Biochemist: The target is the probable septum site-determining protein MinC from Acidihalobacter: MSAPAHDRTGAAPAFELKGSRFTLSVLNLRSTDLNAIGAQLAATVAQAPGFLAQAPVVLEPATGLDTAMLDLTALADLLRTHGLIPVGLRGGDDALRQRAQTSRLALLGEGGMPAQNAPASTTAPAPASTPASAPVAASRAAVRVQDRPVRSGQQVYAAGGDLVVLGAVSAGAEVIADGSIHVYGALRGRALAGARGDESAHIFCQAMEAELLSIAGCYRLFEEADPTLHGHTAHVHLNDDRLLVDAL

The starting nanobody, numbered sequentially along its chain, is: QVQLVESGGRLVQTGGSLRLSCAASGDTFSRYDMGWFRQAPGKEREFVAAIYALTSFAYYADSVAGRFTISRDNAKNTVALQMNSLKPEDTAIYYCAARPAGRRLGEFAYWGQGTQVTVSS

The two are predicted to dock like this:
């Protein structure tokens, strides 16, 4: 029932929880020197006094910035002094993200707008890896069945869905899917699940002998056999930013 | 940081072919997945093609599949888009883009300035 009106047992709900999207400013940190940050914030506010007032901002350390000594609490307080409201952290290493939780910053897992060399200032690029707009149809994901072994030098790609291989995947072969991959046989070659960014994709194989496993671009190379995994039935999945291979 | 410069955009007739090139500098090219995007006047930027850094896997938007081919040359630090059987609908500014490979897929974070492709009748 979409309307909880009269059947609310005499009381309206106190709230409704909905997902929504908001465009937030991103503060790209190029320095961890709080004095330098503070001076720049003061100058920026002076140039546009109302522009930053009460603005929600997401902190993002620049690639390669050493944040080991960054005091997030002090940085958050500095931002509040200048009228900014720090609401989250995007990026950063595990240590910084741990400190962000103690500083009451939300951890943002999905990227924002591209910043470098963007040609249109008003329209964010919509790369294929961006989550799609709400599709209306509840259609079943496609499943491609490969009923022959995949041999060295061959590539099999299941666009838009899952791949099921009824046989072996030889060394030097590649199997790719936008969704999950199931190998009913030895996986000796390379497997790339979630190839367009589906982090919920899985790889299953009857015998784990792979050269490379990838889910949503997170990969693991197997230059030497891992005796705890080699030849075992395996389940491969992402947990946070790590590709896990579980022997079954 | 990687910098990207596109070249090769020009006016071509319907049914013609064109090869775009993107030169990368400022970082190790083999560490990036590469892509091409395009934006027609009055439309949102749309995905065209991408190629992984570590494998031969490349994938395409449905509208260009079978006509366009993305390739990369790590020795020259370039990515190319071969466009065949061009249609007026392919008229757009084409952008080269890069994202770091090997970790969790992120958005394409690095962009070139774009090169104009115009397809006339």
């Amino acid at each position: 029932m979409s309307a909880p009106a009269h059947d609310r047992t005499g009381a309206a709900p106190a709230f409704e929880l909905k997902g929504s999207r908001f465009t937030l400013s991103v503060l790209n940190l190029r320095s961890t020197d709080l004095n330098a940050i503070g001076a720049q914030l003061a100058a920026t506010v002076a140039q546009a006094p109302g522009f930053l007032a009460q603005a929600p901002v997401v902190l993002e350390p620049a690639t390669g910035l050493d944040t080991a000594m960054l005091d997030l609490t002090a940085l958050a307080d500095l931002l509040r002094t200048h009228g900014l409201i720090p609401v989250g952290l995007r990026g950063g290493d595990d240590a910084l993200r741990q400190r962000a939780q103690t500083s009451r910053l939300a951890l943002l897992g999905e990227g924002g707008m591209p910043a470098q060399n963007a040609p249109a200032s008003t329209t964010a690029p919509a790369p294929a890896s961006t989550p799609a707009s709400a599709p209306v149809a509840a259609s079943r994901a496609a499943v491609r069945v490969q009923d022959r072994p995949v041999r060295s030098g061959q590539q099999v790609y299941a666009a838009g869905g899952d791949l099921v291989v009824l046989g072996a995947v030889s060394a030097g072969a590649e199997v790719i899917a936008d969704g999950s991959i199931h190998v009913y046989g030895a996986l000796r070659g390379r497997a790339l699940a979630g190839a367009r960014g589906d982090e919920s994709a899985h790889i299953f194989c009857q015998a784990m002998e792979a050269e490379l496993l990838s889910i949503a671009g997170c990969y693991r190379l197997f230059e030497e056999a891992d005796p705890t995994l080699h030849g075992h039935t395996a389940h491969v999945h992402l947990n946070d930013d790590r590709l896990l291979v579980d022997a079954l | 940081q990687v910098q990207l410069v596109e070249s090769g955009g020009r006016l071509v007739q319907t049914g013609g072919s064109l090869r775009l090139s993107c030169a990368a500098s400022g970082d190790t090219f083999s560490r990036y997945d590469m892509g091409w995007f395009r934006q027609a006047p009055g439309k949102e930027r749309e995905f065209v093609a991408a190629i992984y850094a570590l494998t031969s896997f490349a994938y395409y938007a449905d509208s260009v599949a079978g006509r366009f081919t993305i390739s990369r040359d790590n020795a020259k630090n370039t990515v190319a888009l071969q466009m065949n059987s061009l249609k007026p609908e392919d008229t757009a500014i084409y952008y080269c883009a890069a994202r770091p490979a090997g970790r969790r897929l992120g958005e394409f974070a690095y962009w070139g300035q774009g090169t104009q492709v115009t397809v006339s009748s």

Structural biologist: Every structure and outcome here is a computational prediction, with no experiment to confirm it.

Biochemist: What does S56Q do in the nanobody's CDR2?

Structural biologist: Predicted affinity falls, so the starting design remains our reference. S56 only brushes the target's Q155 and E174. Glutamine keeps just the faint contact with E174, and the binder shifts. The longer side chain may be awkward here, though such light contacts explain little.

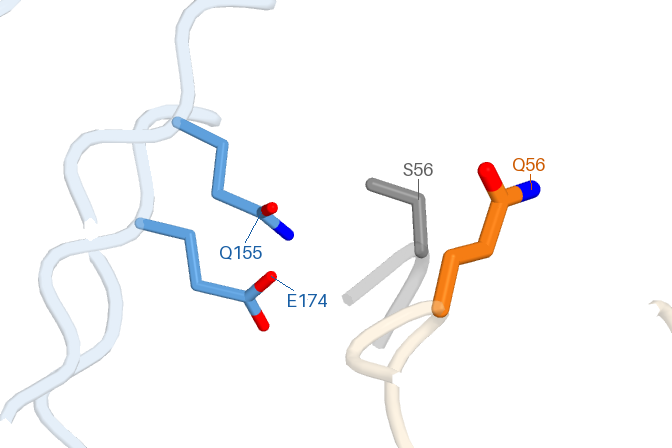
S56Q beside the target's Q155 and E174, with the old side chain gray, the new one orange and target residues blue. In every panel, a dashed line is a polar contact in that particular model; the description keeps to bonds found in a majority of the models.

Biochemist: What about L54I, in the same loop?

Structural biologist: That variant is expected to be a stronger binder and becomes the reference. Leucine rests against the target's Y219, while isoleucine, in an adjusted pose, reaches both Y219 and L212. Branching closer to the backbone probably fits this hydrophobic strand surface better.

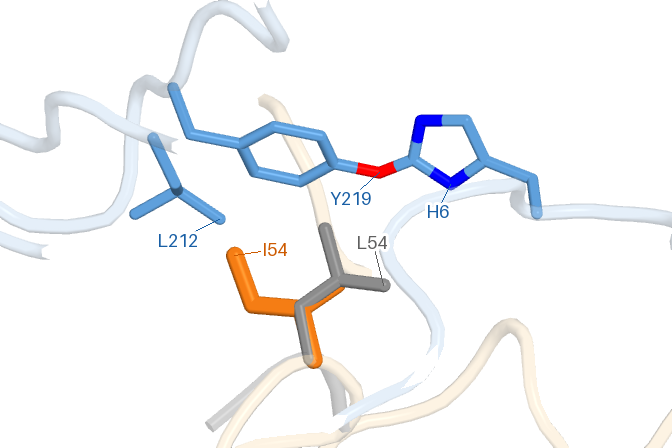
L54I near target residues L212 and Y219, with the old binder laid onto the new pose.

Biochemist: And Y52F, also in CDR2?

Structural biologist: It is predicted to be strongly deleterious. Y52 lies against the target's L192 and hydrogen-bonds to the backbone of A195. With phenylalanine, the binder cannot be placed with confidence. Only the hydroxyl is missing, which suggests that this bond helps anchor the loop.

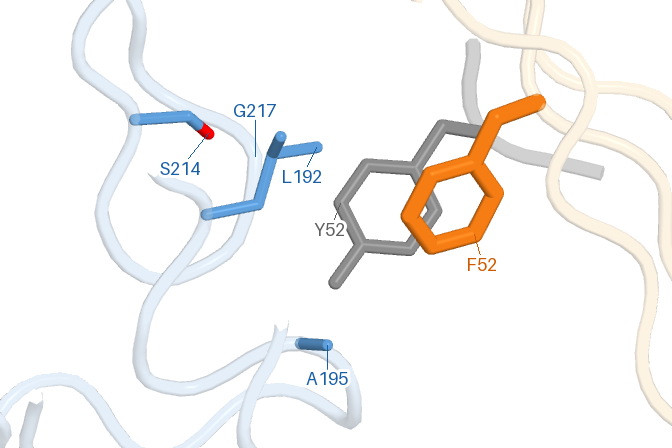
Y52F with target residues L192, A195, S214 and G217.

Biochemist: How does T55V in CDR2 fare together with L105G in CDR3?

Structural biologist: Predicted affinity drops. L105 nestles against the target's loop residues R196, G197, A216 and G217, and makes a backbone-to-backbone hydrogen bond with A216. Glycine merely grazes E199 and A216. As the pose shifts, V55 keeps threonine's contact with L192 and adds E174, and the binder's S56 backbone bonds to Q155. Losing the leucine is a plausible cost, but this pair cannot separate the two changes.

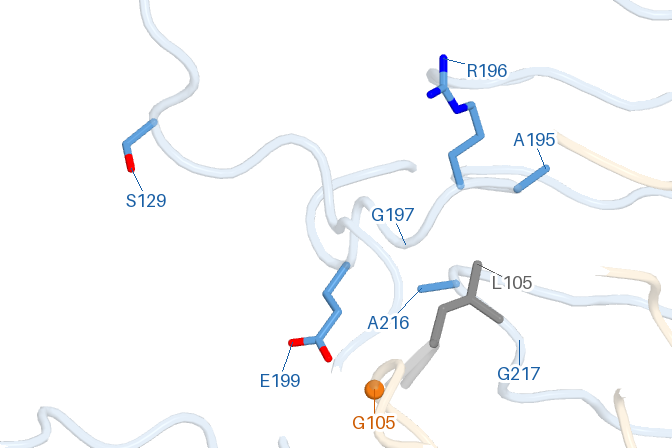
L105G among target residues including R196, G197, E199, A216 and G217.

Biochemist: What happens with I54V?

Structural biologist: The change is predicted to be neutral, and we keep isoleucine. Valine still meets the target's L212 and Y219, although the pose moves. Both side chains branch at the beta carbon, so that shape may matter more than the extra carbon.

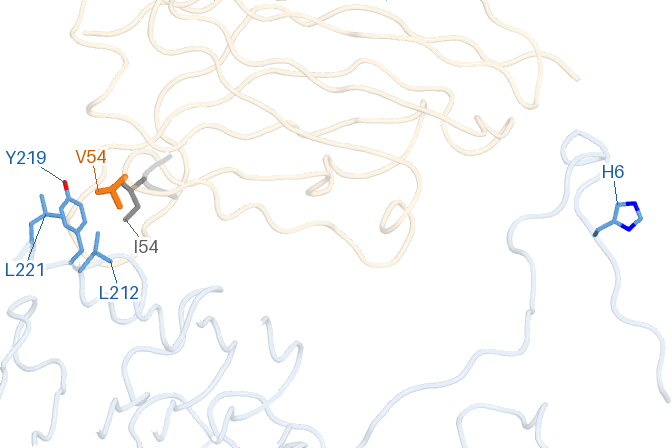
I54V near target residues L212, Y219 and L221.

Biochemist: How about Y52H?

Structural biologist: This is expected to be a far weaker binder. The nanobody adopts a different pose, with histidine against the target's G217 and neither the L192 contact nor the A195 bond. Histidine can form hydrogen bonds, but is probably too short to stand in for tyrosine.

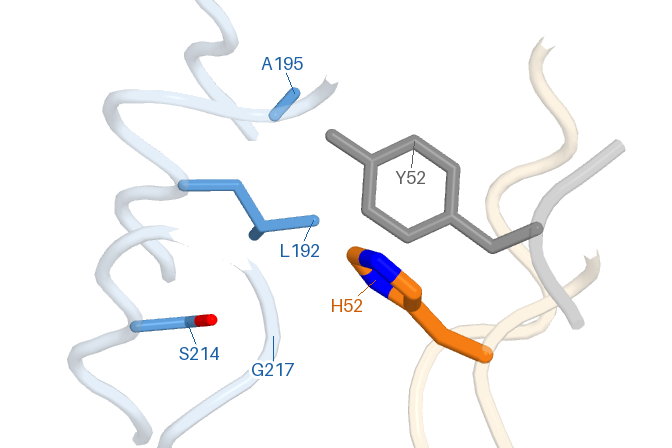
Y52H with target residues L192, A195, S214 and G217.

Biochemist: What does Y59L do, at the end of CDR2?

Structural biologist: Predicted affinity falls sharply. Y59 lies against the target's R196, and the leucine variant has no reliable placement. An aromatic face suits arginine's long side chain and flat, charged tip, an arrangement that leucine probably cannot reproduce.

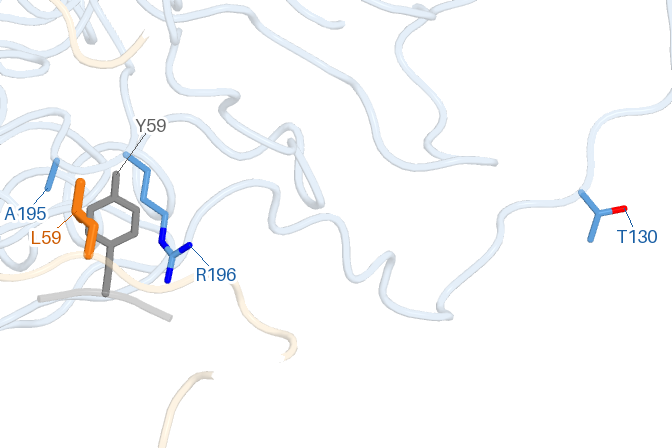
Y59L near target residues A195 and R196.

Biochemist: And A109D, in CDR3?

Structural biologist: It is predicted to be beneficial, and this variant becomes the reference. Neither alanine nor aspartate holds a lasting contact with the target. The pose shifts, perhaps through an effect on the loop's shape, but the contacts do not explain the gain.

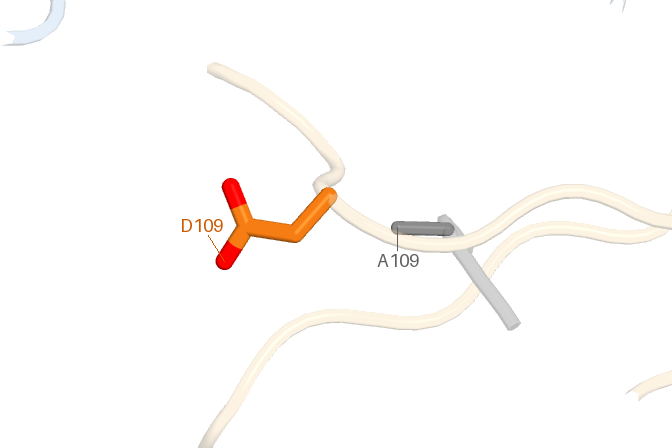
A109D, with no target residue close enough to be drawn.

Biochemist: What about changing its neighbors, with E107D and F108Y together?

Structural biologist: Predicted affinity rises, and both changes join the reference. One shortens an acidic side chain and the other adds a hydroxyl to a ring. The binder moves, yet neither position touches the target consistently, before or after. The effect may be indirect, and I cannot assign it to either change.

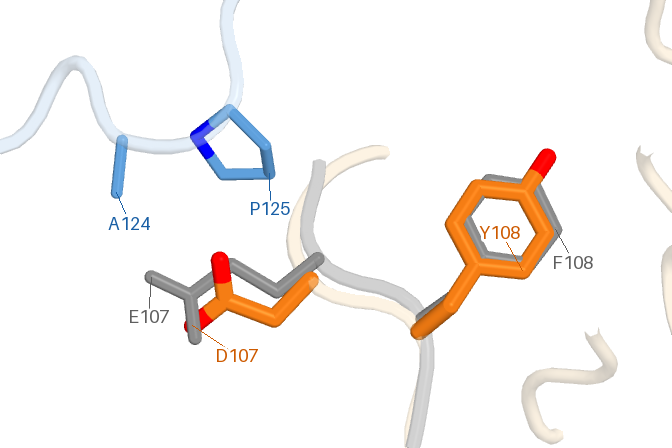
E107D and F108Y with target residues A124 and P125, the old binder laid onto the new pose.

Biochemist: How does Y52L combined with I54L turn out?

Structural biologist: The pair is predicted to be highly deleterious, and no dependable pose emerges. In the current reference, I54 covers the target's L221 as well as L212 and Y219, while Y52 still holds L192 and A195. Leucine at 52 cannot make the side-chain hydrogen bond, and leucine at 54 is already the less favored option, so both may contribute.

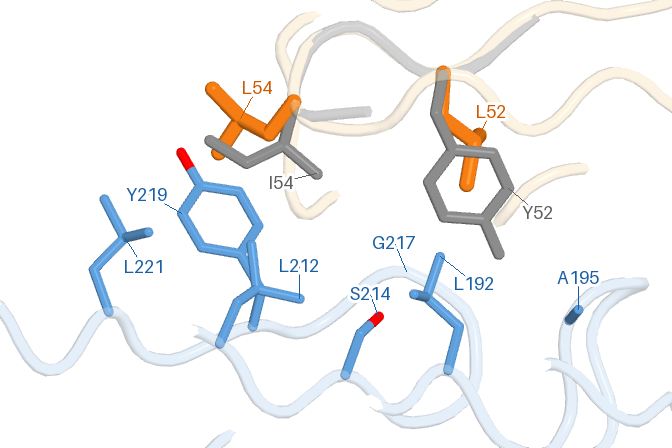
Y52L and I54L near target residues including L192, A195, L212 and Y219, with the variant laid onto the earlier design's pose.

Biochemist: And T55V with G102S in CDR3?

Structural biologist: We expect a much weaker binder, though the contacts do not show why. Valine meets the target's E174 and L192, as threonine now does, and serine skims G217, C218 and Y219, as glycine does. The shifted pose even brings the binder's A101 against Y219 and lets the S56 backbone bond to Q155. Threonine's hydroxyl may suit the acidic neighborhood, or position 102 may need glycine's flexibility, but neither is tested alone here.

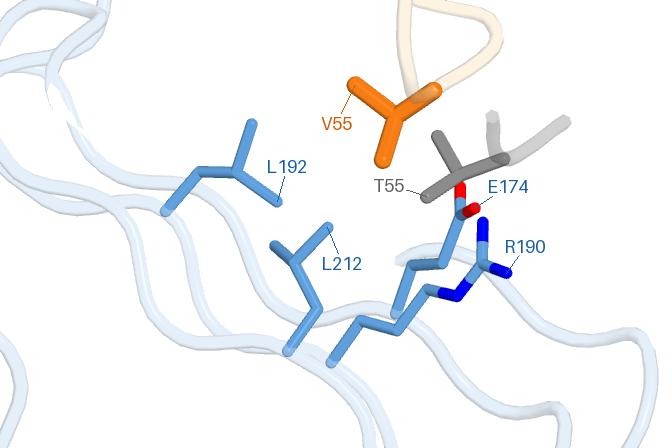
T55V with target residues E174, R190, L192 and L212.

Biochemist: What does A101Y do in CDR3?

Structural biologist: Predicted affinity goes down. Alanine only just reaches the target's Y219, whereas tyrosine presses against it and the pose shifts. Accommodating the ring may disturb the fit elsewhere by more than the new contact is worth.

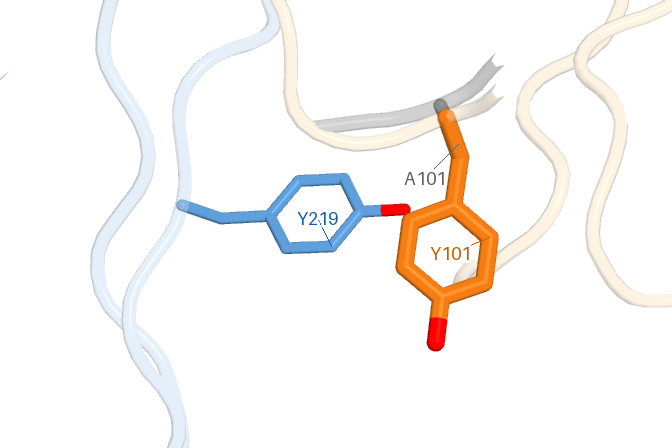
A101Y beside the target's Y219.

Biochemist: What about Y52F together with D107R?

Structural biologist: Predicted affinity falls steeply. Phenylalanine keeps the contact with the target's L192 but loses the A195 bond. Position 107 stays without a stable contact despite its reversed charge. The pose shifts, and the binder's R104, which in the reference forms salt bridges with E199 and D241, no longer packs against D241. Y52F is damaging alone in the predictions, so it could account for this, leaving the role of D107R uncertain.

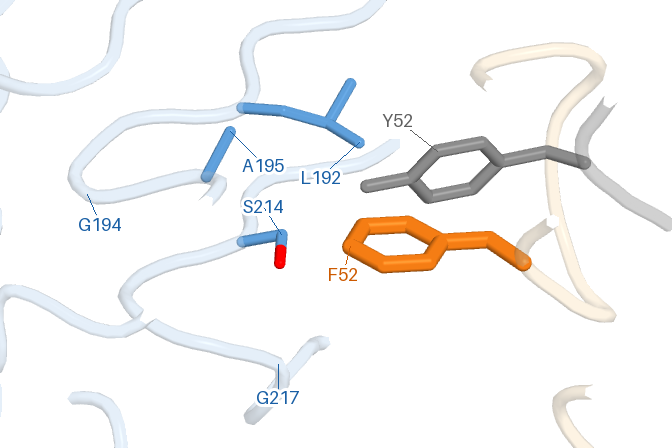
Y52F with target residues including L192, G194 and A195.

Biochemist: How does Y59L fare on the current reference?

Structural biologist: It is again predicted to be strongly deleterious. This time leucine does sit against the target's R196, in a shifted pose. Simply touching the arginine appears insufficient, which supports a role for tyrosine's ring or its hydroxyl.

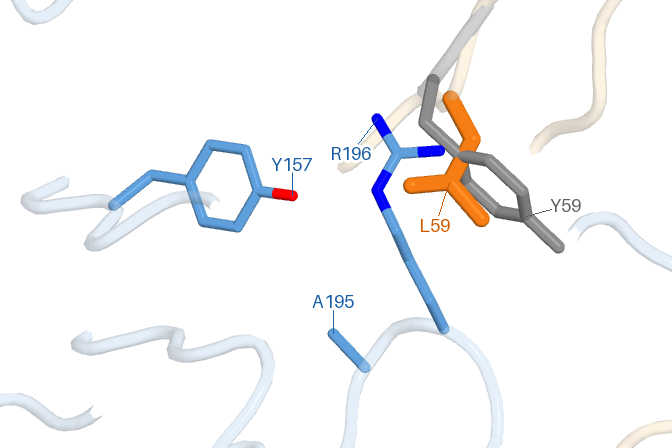
Y59L near target residues Y157, A195 and R196, with the old binder laid onto the new pose.

Biochemist: And G102V by itself?

Structural biologist: That variant is expected to bind far more weakly. Of glycine's light contacts with the target's G217, C218 and Y219, valine keeps only the last. The binder moves, bringing Y52 against G217, while L105 loses R196, G197 and its backbone bond to A216. Glycine probably lets CDR3 bend or approach closely enough to seat L105. That would also fit the poor result with serine, although L105 keeps its contacts there.

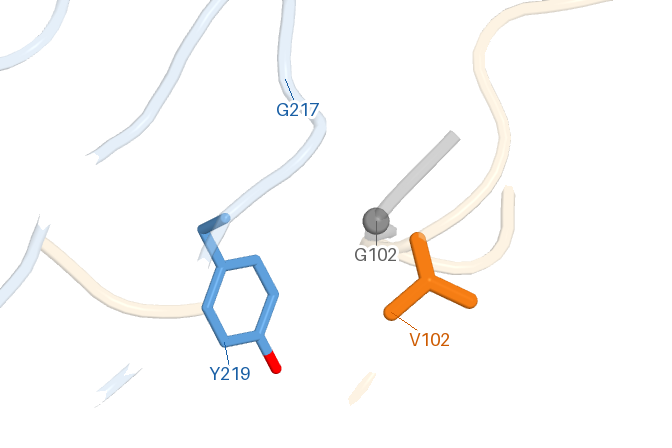
G102V near target residues G217 and Y219.

Biochemist: What happens with Y52I plus I54Y?

Structural biologist: Predicted affinity suffers a large drop. Isoleucine at 52 has no persistent contact, so the hold on the target's L192 and A195 is gone from that position. Tyrosine at 54 retains Y219 but loses L212 and L221. In the shifted pose, the binder's T55 leaves E174 and S56 hydrogen-bonds to it instead. Exchanging the two side chains preserves composition, but each site seems to need its own shape.

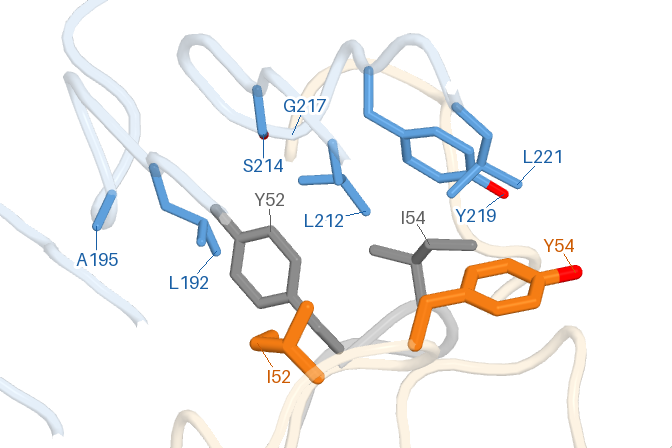
Y52I and I54Y with target residues including L192, A195, L212, Y219 and L221.

Biochemist: And I54D with F57G, both in CDR2?

Structural biologist: Together they are predicted to be severely deleterious, leaving the binding pose uncertain. Aspartate puts a charge where I54 meets the target's L212, Y219 and L221. Glycine removes the ring that lies on Y157, I176 and A195. Either loss of hydrophobic packing could be costly, and their shares are unknown.

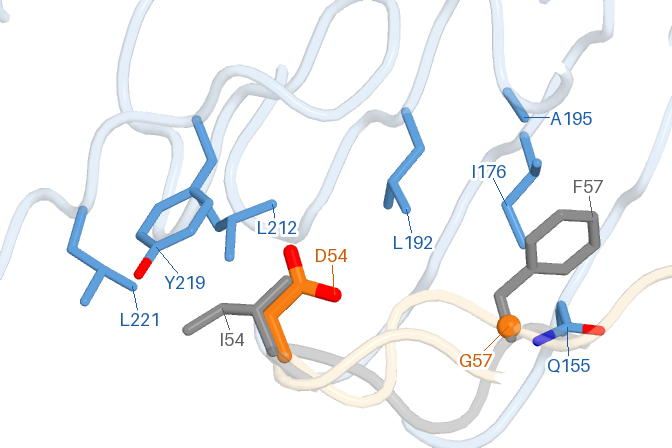
I54D and F57G near target residues including I176, A195, L212 and Y219, with the variant laid onto the earlier design's pose.

Biochemist: Which design comes out best overall?

Structural biologist: The one carrying L54I, E107D, F108Y and A109D. It is expected to be a much stronger binder than the start, and its interface is predicted with confidence. Its sequence is: QVQLVESGGRLVQTGGSLRLSCAASGDTFSRYDMGWFRQAPGKEREFVAAIYAITSFAYYADSVAGRFTISRDNAKNTVALQMNSLKPEDTAIYYCAARPAGRRLGDYDYWGQGTQVTVSS

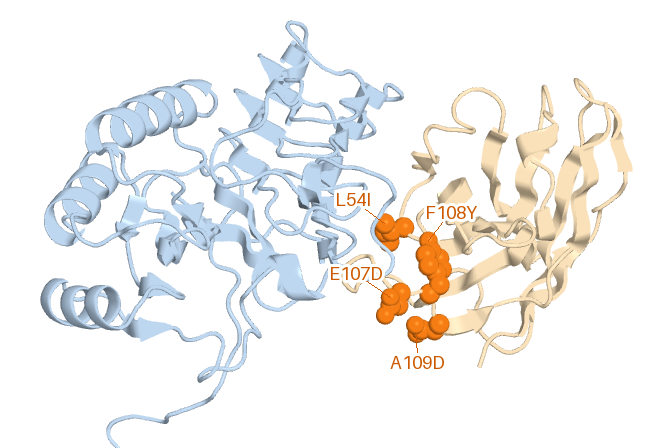
The final complex, with the target pale blue, the binder pale orange and side chains that differ from the start shown as orange spheres.

Biochemist: So what does this target want from a binder?

Structural biologist: The predictions favor a CDR2 that covers the target's hydrophobic strands and grips the adjoining loop. That means tyrosine at 52, for L192 and the A195 backbone, and a beta-branched hydrophobe at 54, isoleucine or valine, for the patch around L212 and Y219. Tyrosine at 59 lies against R196, which also bonds to the backbone of the framework's Y60. The best design keeps T55 against E174 and L192, and F57 on Y157, I176 and A195, though neither is changed alone.

In CDR3, the modelled interface uses R104's positive charge against E199 and D241, and L105 against the loops around R196 and A216. R104 is never varied, and L105 only in a pair. Away from the contacts, the predictions favor D109 and the D107 and Y108 combination, for reasons that remain unclear.

They argue against replacing Y52 or Y59, giving G102 a side chain, or adding bulk at 56 or 101, even when the larger residue gains a contact.